Researcher: The binder covers a surface made mostly of loops, mixing charged and nonpolar side chains, on methylmalonyl-CoA epimerase from Micrococcales.

The target is MSARLIHHIGILVPDLEGAIELWSAITGYTFGPIHRYRSTHYVDDSDPTPHFHDARLSFSVEGAPHIELLEATGEGTHSLAQAGVHHLAFTEILELDDEIERLAQLGVTVNGVDRNPQGEPLLFFTEPRTTSRVRVEFVAPLDHPNVMDDGSPLWRDPATGRLDPWGPRDS

The starting minibinder, an opening loop and two helices, is SFEFDYDNGYYSSAQLERFLMKLIRKYRSLERELAEARRSGASGARIRELEASLEFLEAKMDAVIRVLRRRA

In silico complex, binder last:
Amino acid sequence: MSARLIHHIGILVPDLEGAIELWSAITGYTFGPIHRYRSTHYVDDSDPTPHFHDARLSFSVEGAPHIELLEATGEGTHSLAQAGVHHLAFTEILELDDEIERLAQLGVTVNGVDRNPQGEPLLFFTEPRTTSRVRVEFVAPLDHPNVMDDGSPLWRDPATGRLDPWGPRDS
Amino acid sequence: SFEFDYDNGYYSSAQLERFLMKLIRKYRSLERELAEARRSGASGARIRELEASLEFLEAKMDAVIRVLRRRA
Repeated sequence: MSARLIHHIGILVPDLEGAIELWSAITGYTFGPIHRYRSTHYVDDSDPTPHFHDARLSFSVEGAPHIELLEATGEGTHSLAQAGVHHLAFTEILELDDEIERLAQLGVTVNGVDRNPQGEPLLFFTEPRTTSRVRVEFVAPLDHPNVMDDGSPLWRDPATGRLDPWGPRDS
Repeated sequence: SFEFDYDNGYYSSAQLERFLMKLIRKYRSLERELAEARRSGASGARIRELEASLEFLEAKMDAVIRVLRRRA
């Protein structure tokens, strides 16, 4: 079996617009438009009742691995207390329930799960204490693109015309 | 050059076939939703959203089919 390759590194920041300007300047990376991943059935240790979670984020054009800048909000996994290098992510994980079970056999637990209305996991984060103090994210194949602030789809690659589930590559 | 990559050695052909069937079911469900949205006079934004989701799923189905054909 081949190794999974990192898709993105998530950096949680207090001020997304400011971070985009700073990270562009210090790294030379190009960041796309701010967009949102909206969770309707998010659960984490701070709030185990399914709830809304609305993540504002921007991906670097450069990658993989991409840099994902995302804005701290609320309590729990995305609070300001969690700012900094936030997660390493693997995407297109076909069977997240099987992955959760496999990880549990290795002593890895989860903290942060988004599910669809049918109860299927769409993504999860590991509990960092069980993964060497590094949060790891596993993401299912999404069945729809992320959205812009105005609700329009964020998913057409301008170079190929193909849909891009991880955000724009605006040049 | 970003594309969905399912030929990474991590998934068996059986797993990919099961995933493809899931994609097809979702695609057909959205096709019905789009047809209803058009009949009911839904907004242009809603129509574009459904069309974008269908194209998104189609790209994934194409990527999975390519891998299954290479393994056949």

Modeller: Every structure and outcome here is computed, with no experiment behind it. Each step is compared with the reference, the best design so far.

Researcher: First come F2D and Y11W, in the binder's loop. Phe2 rests on target Pro165, Trp166 and Arg169. Tyr11 lies against target Leu94 and hydrogen-bonds to its backbone and to target Arg4.

Modeller: Predicted affinity falls, and no reliable pose emerges. Losing either a ring or a hydroxyl could be responsible.

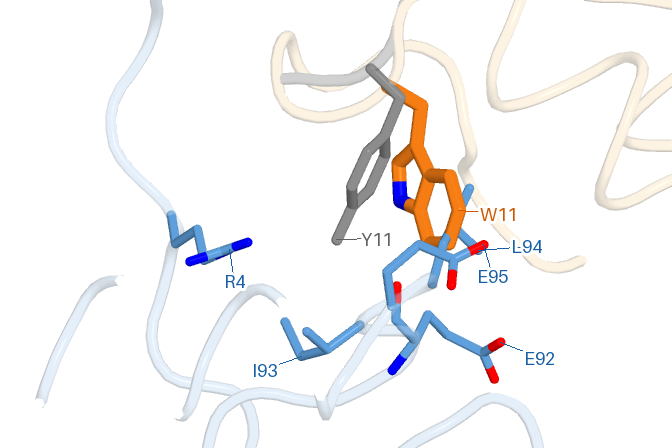
Y11W overlaid on the reference pose near Arg4 and Leu94, with the old side chain gray, the new orange and target residues blue. Each close-up shows one of several predicted models, with close polar atoms joined by dashes; the text follows the consensus of the predictions, so the two can differ.

Researcher: What about Y11F with A59E? Tyr11 has those same bonds, and Ala59, in helix 2, grazes target Arg162.

Modeller: The variant is predicted to bind worse, with its placement uncertain. Phenylalanine lacks the hydrogen-bonding hydroxyl, though Glu59 may also contribute.

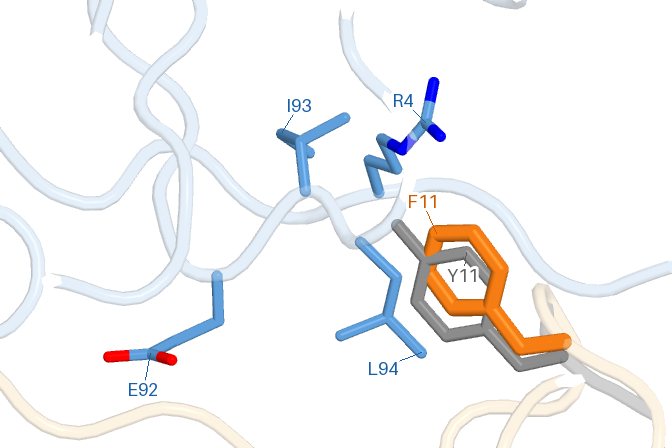
Y11F overlaid on the reference pose near target Arg4 and Leu94.

Researcher: And K26I with E55K? Lys26 in helix 1 forms a salt bridge with target Asp143. Glu55 in helix 2 forms one with target Arg156 and touches Leu163.

Modeller: Predicted affinity holds steady, so the reference stays. The binder shifts: Ile26 meets target Glu120 and Leu142, and Lys55 bonds to target Pro158's backbone. New contacts, including a salt bridge from binder Arg18 to target Asp98, may offset the losses.

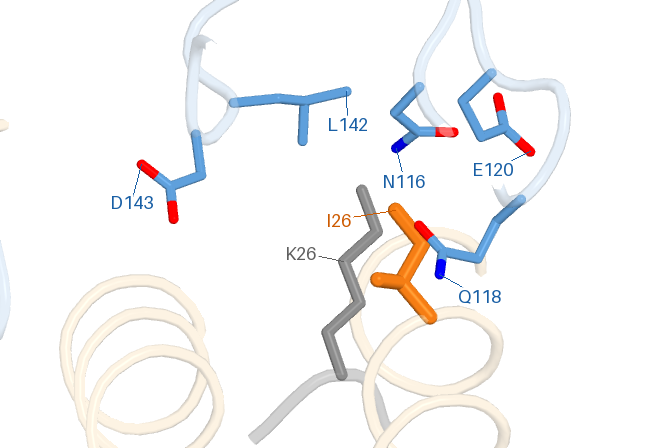
K26I with target Glu120, Leu142 and Asp143.

Researcher: Next are Y6W and E51P. The loop's Tyr6 hydrogen-bonds to target Glu92, while Glu51 in helix 2 has no lasting partner.

Modeller: The modelled interface is no better or worse, and neither is kept. In a shifted pose, Trp6 covers target Glu92 and Leu94 without the hydrogen bond. Pro51 finds no partner, and proline can strain a helix.

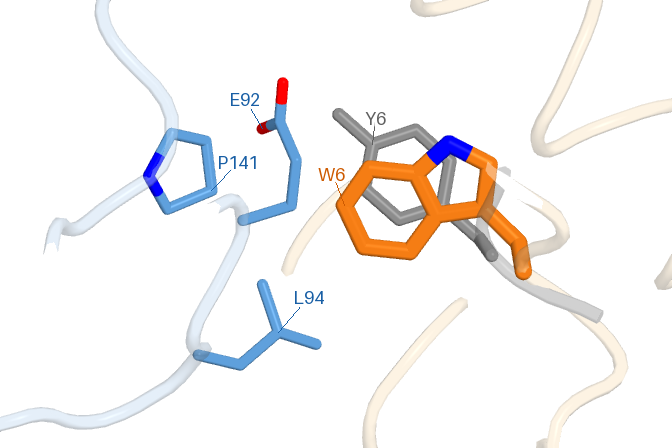
Y6W with target Glu92, Leu94 and Pro141.

Researcher: How do Q15W and A52V fare? Gln15 in helix 1 brushes target Leu94, and Ala52 in helix 2 sits against target Pro153.

Modeller: They are predicted to weaken binding. Added bulk might crowd the interface, but without a trustworthy pose that is a guess.

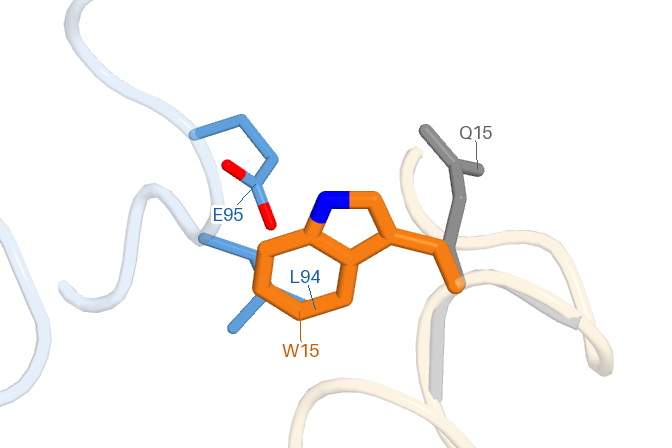
Q15W overlaid on the reference pose near target Leu94 and Glu95.

Researcher: Then F19M and E49D? Phe19 in helix 1 contacts target Leu94 and Pro141; Glu49 in helix 2 just reaches target Pro153.

Modeller: The modelled interface deteriorates, leaving the pose unsettled. Flexible methionine may replace a flat ring poorly, though the two mutations cannot be separated.

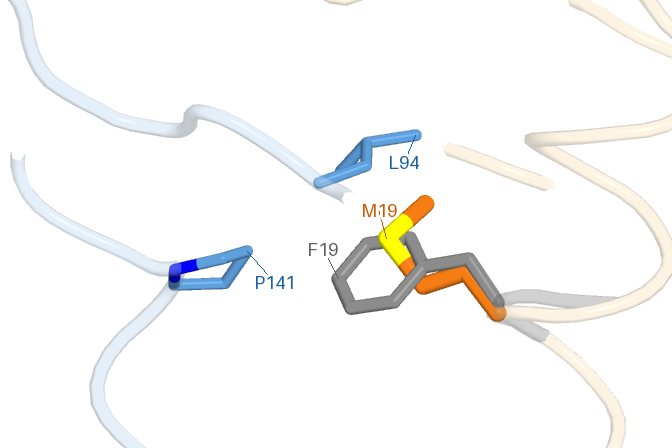
F19M overlaid on the reference pose near target Leu94 and Pro141.

Researcher: What does Y11R do alone, replacing the tyrosine bonded to target Arg4 and Leu94?

Modeller: Predicted affinity falls, with no dependable pose. Arginine may be repelled by Arg4. More broadly, tryptophan, phenylalanine and arginine all lack tyrosine's pairing of ring and hydroxyl, which this site seems to favor.

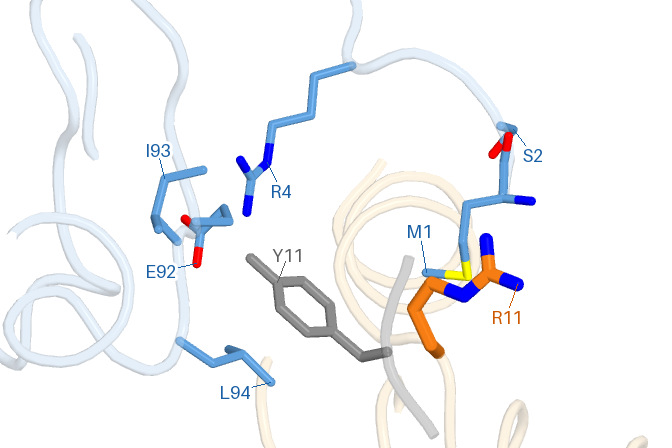
Y11R overlaid on the reference pose near target Arg4 and Leu94.

Researcher: Now Y6W with Y10W? Tyr6 bonds to target Glu92, and its loop neighbour Tyr10 leans on target Arg4.

Modeller: This pair is predicted to bind better and becomes the reference. Trp6 spans target Glu92 and Leu94, and Trp10 spans target Ser2 and Arg4. Binder Phe2 trades target Pro165 and Trp166 for His66. The larger rings probably bury more surface, though neither is tested alone.

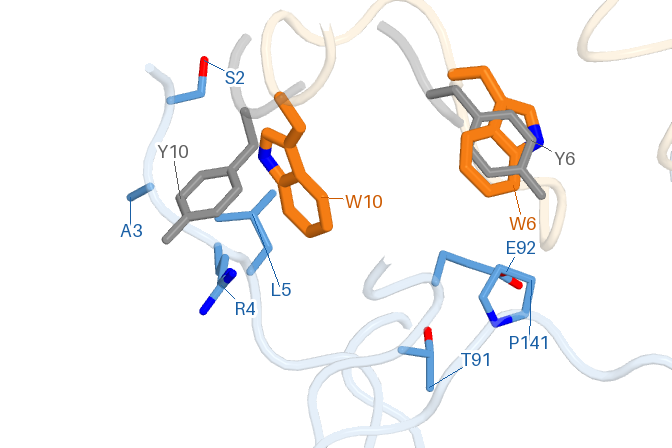
Y10W and Y6W with target Ser2, Arg4 and Glu92.

Researcher: And E49F? In this reference, Glu49 makes no consistent target contact.

Modeller: Predicted affinity rises, and Phe49 is carried forward. It settles against target His144 and Val147, which likely offer a ring a nonpolar surface that glutamate leaves unused.

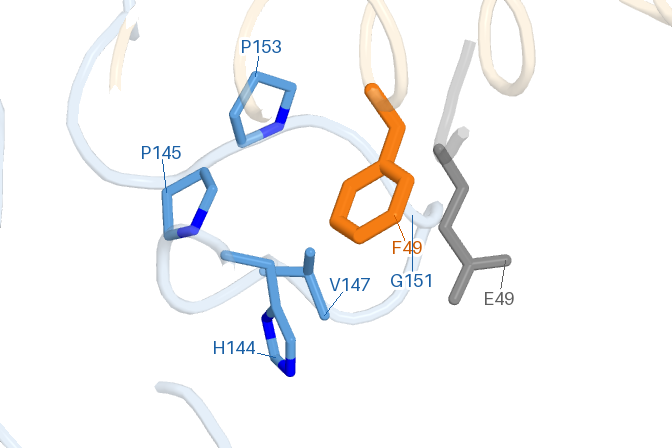
E49F with target His144 and Val147.

Researcher: What about A52V alone? Ala52 now skims target Pro145, Pro153 and Arg156.

Modeller: Predicted binding is essentially unchanged, so alanine stays. Valine fits against target Pro145, Pro153 and Trp155 without evident benefit. That hints at Q15W as the earlier difficulty, although the reference has since changed.

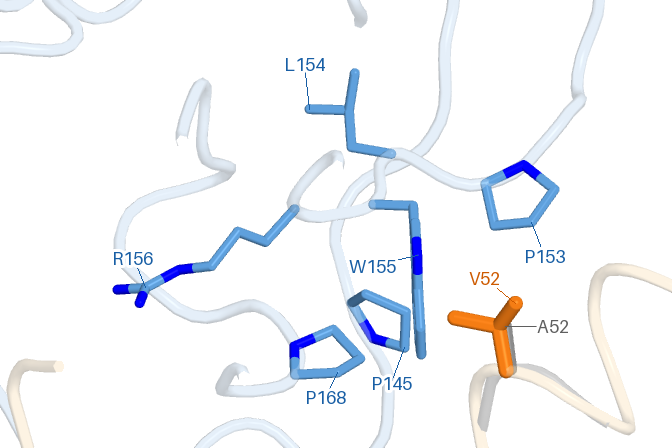
A52V with target Pro145, Pro153 and Trp155.

Researcher: Next, F19Y and A59I. Phe19 still lies on target Leu94 and Pro141, and Ala59 has no regular partner.

Modeller: The modelled interface improves, and both join the reference. Tyr19 keeps the ring's contacts, while Ile59 reaches target Arg162, perhaps along its nonpolar stem. Binder Tyr11 also regains its bond to target Arg4 and loses one to Glu92's backbone. Either mutation could account for the gain.

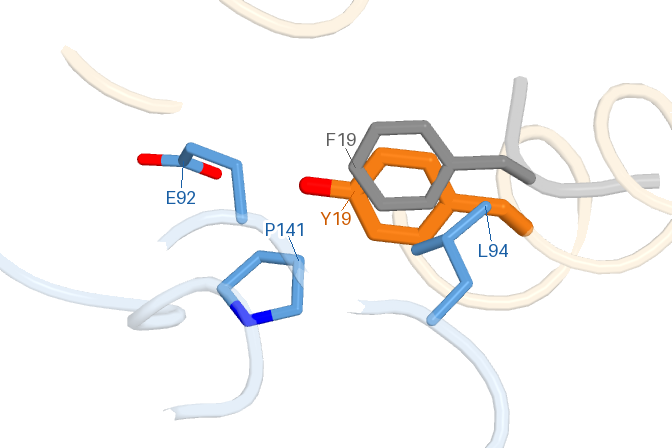
F19Y with target Leu94 and Pro141.

Researcher: And A45G? Ala45 in helix 2 lightly touches target Asp150 and Gly151.

Modeller: Predicted affinity stays level, and the reference stands. Glycine only brushes Gly151, suggesting that the methyl group contributes little.

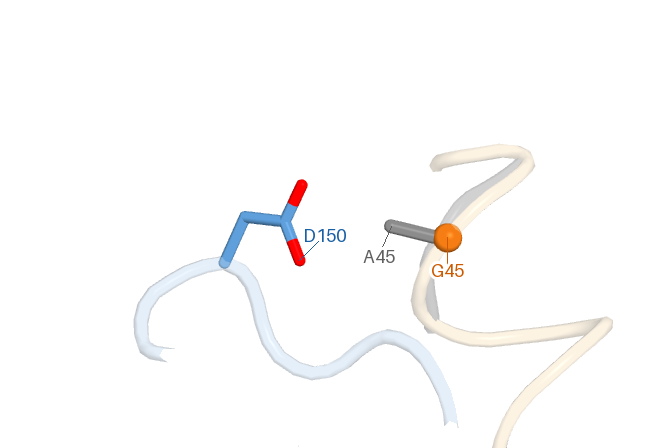
A45G beside target Asp150.

Researcher: What of F56L with K60R, both in helix 2? Phe56 nestles among target Leu142, Asp143, His144, Pro145, Leu163 and Pro165. Lys60 forms a salt bridge with target Glu92.

Modeller: The variant is predicted to bind worse. Leu56 retains only target Asp143, His144 and Pro165, and Arg60 exchanges the salt bridge for a bond to target Leu142's backbone. Both an underfilled hollow and the lost charge pair could matter.

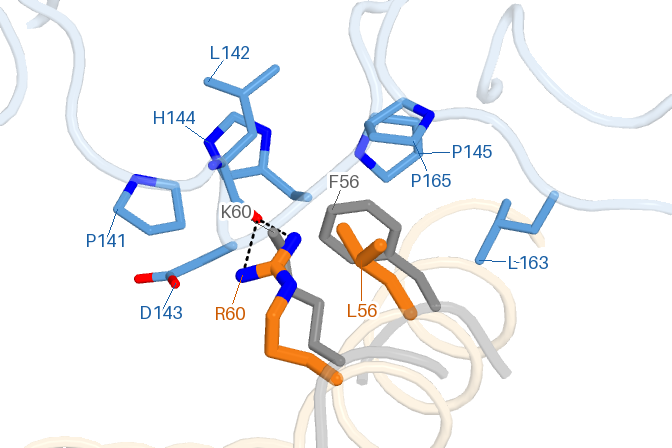
F56L and K60R with target Leu142, Asp143, His144 and Pro165.

Researcher: How about I59L and K60I? Ile59 lies along target Arg162, and Lys60 pairs with target Glu92.

Modeller: These are predicted to weaken binding. The binder moves, Leu59 meets target Pro158, and Ile60 has no stable partner. Binder Phe49 also leaves target His144 and Val147. Both substitutions for Lys60 lose its salt bridge, which may help hold the helix in place.

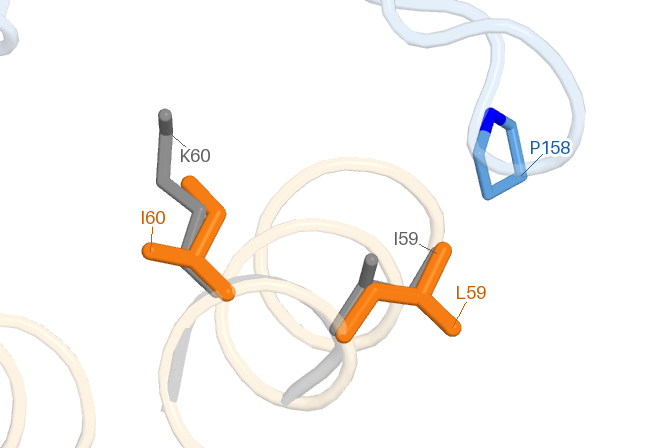
I59L and K60I near target Pro158, with the old binder overlaid on the new pose.

Researcher: And E55Q with F56N? Glu55 pairs with target Arg156, and Phe56 fills the hollow between target Leu142 and Pro165.

Modeller: Predicted affinity falls. The pose changes, leaving Gln55 barely reaching target Pro158 and Asn56 grazing target Arg156. Phe49 again loses its patch. Since reversing Glu55's charge was tolerated in another pairing, the missing ring is the likelier cause, though unproven.

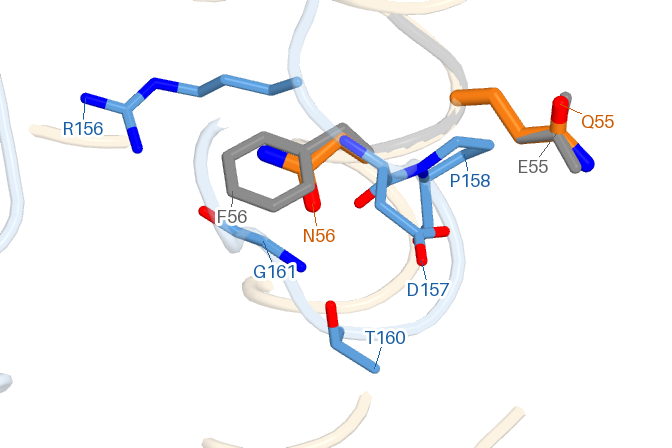
F56N and E55Q near target Arg156 and Pro158, with the old binder overlaid on the new pose.

Researcher: Which design is best overall?

Modeller: The one carrying Y6W, Y10W, F19Y, E49F and A59I. It is predicted to bind far better than the start, with a confidently modelled interface.

Its sequence is SFEFDWDNGWYSSAQLERYLMKLIRKYRSLERELAEARRSGASGARIRFLEASLEFLEIKMDAVIRVLRRRA

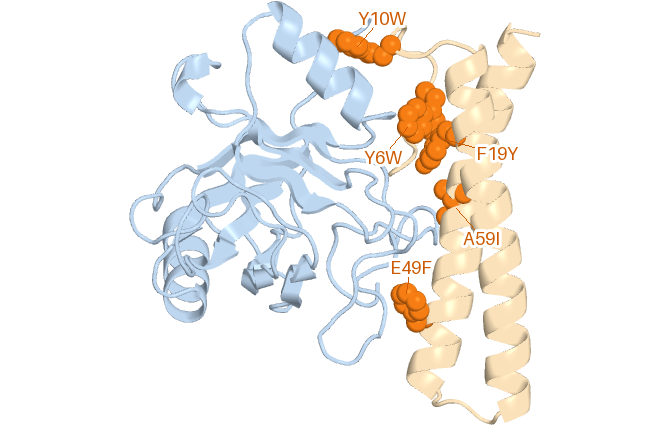
The final complex, with the target pale blue, the binder pale orange and changed side chains as orange spheres.

Researcher: So what does this target want from a binder?

Modeller: The predictions favor aromatic rings on two patches. On one, binder Trp6, Tyr11 and Tyr19 surround target Leu94, while Trp10 covers target Arg4 and Tyr11 hydrogen-bonds to it. On the other, binder Phe49 covers target His144 and Val147, Phe56 fills the neighbouring hollow, and Ile59 rests on target Arg162. Among the salt bridges, binder Lys60 to target Glu92 seems worth keeping, while those of Lys26 and Glu55 look more replaceable. The predictions argue against replacing Tyr11 and, on evidence from paired mutations, against shrinking Phe56, substituting Lys60, removing the ring at position 19 or putting tryptophan at 15.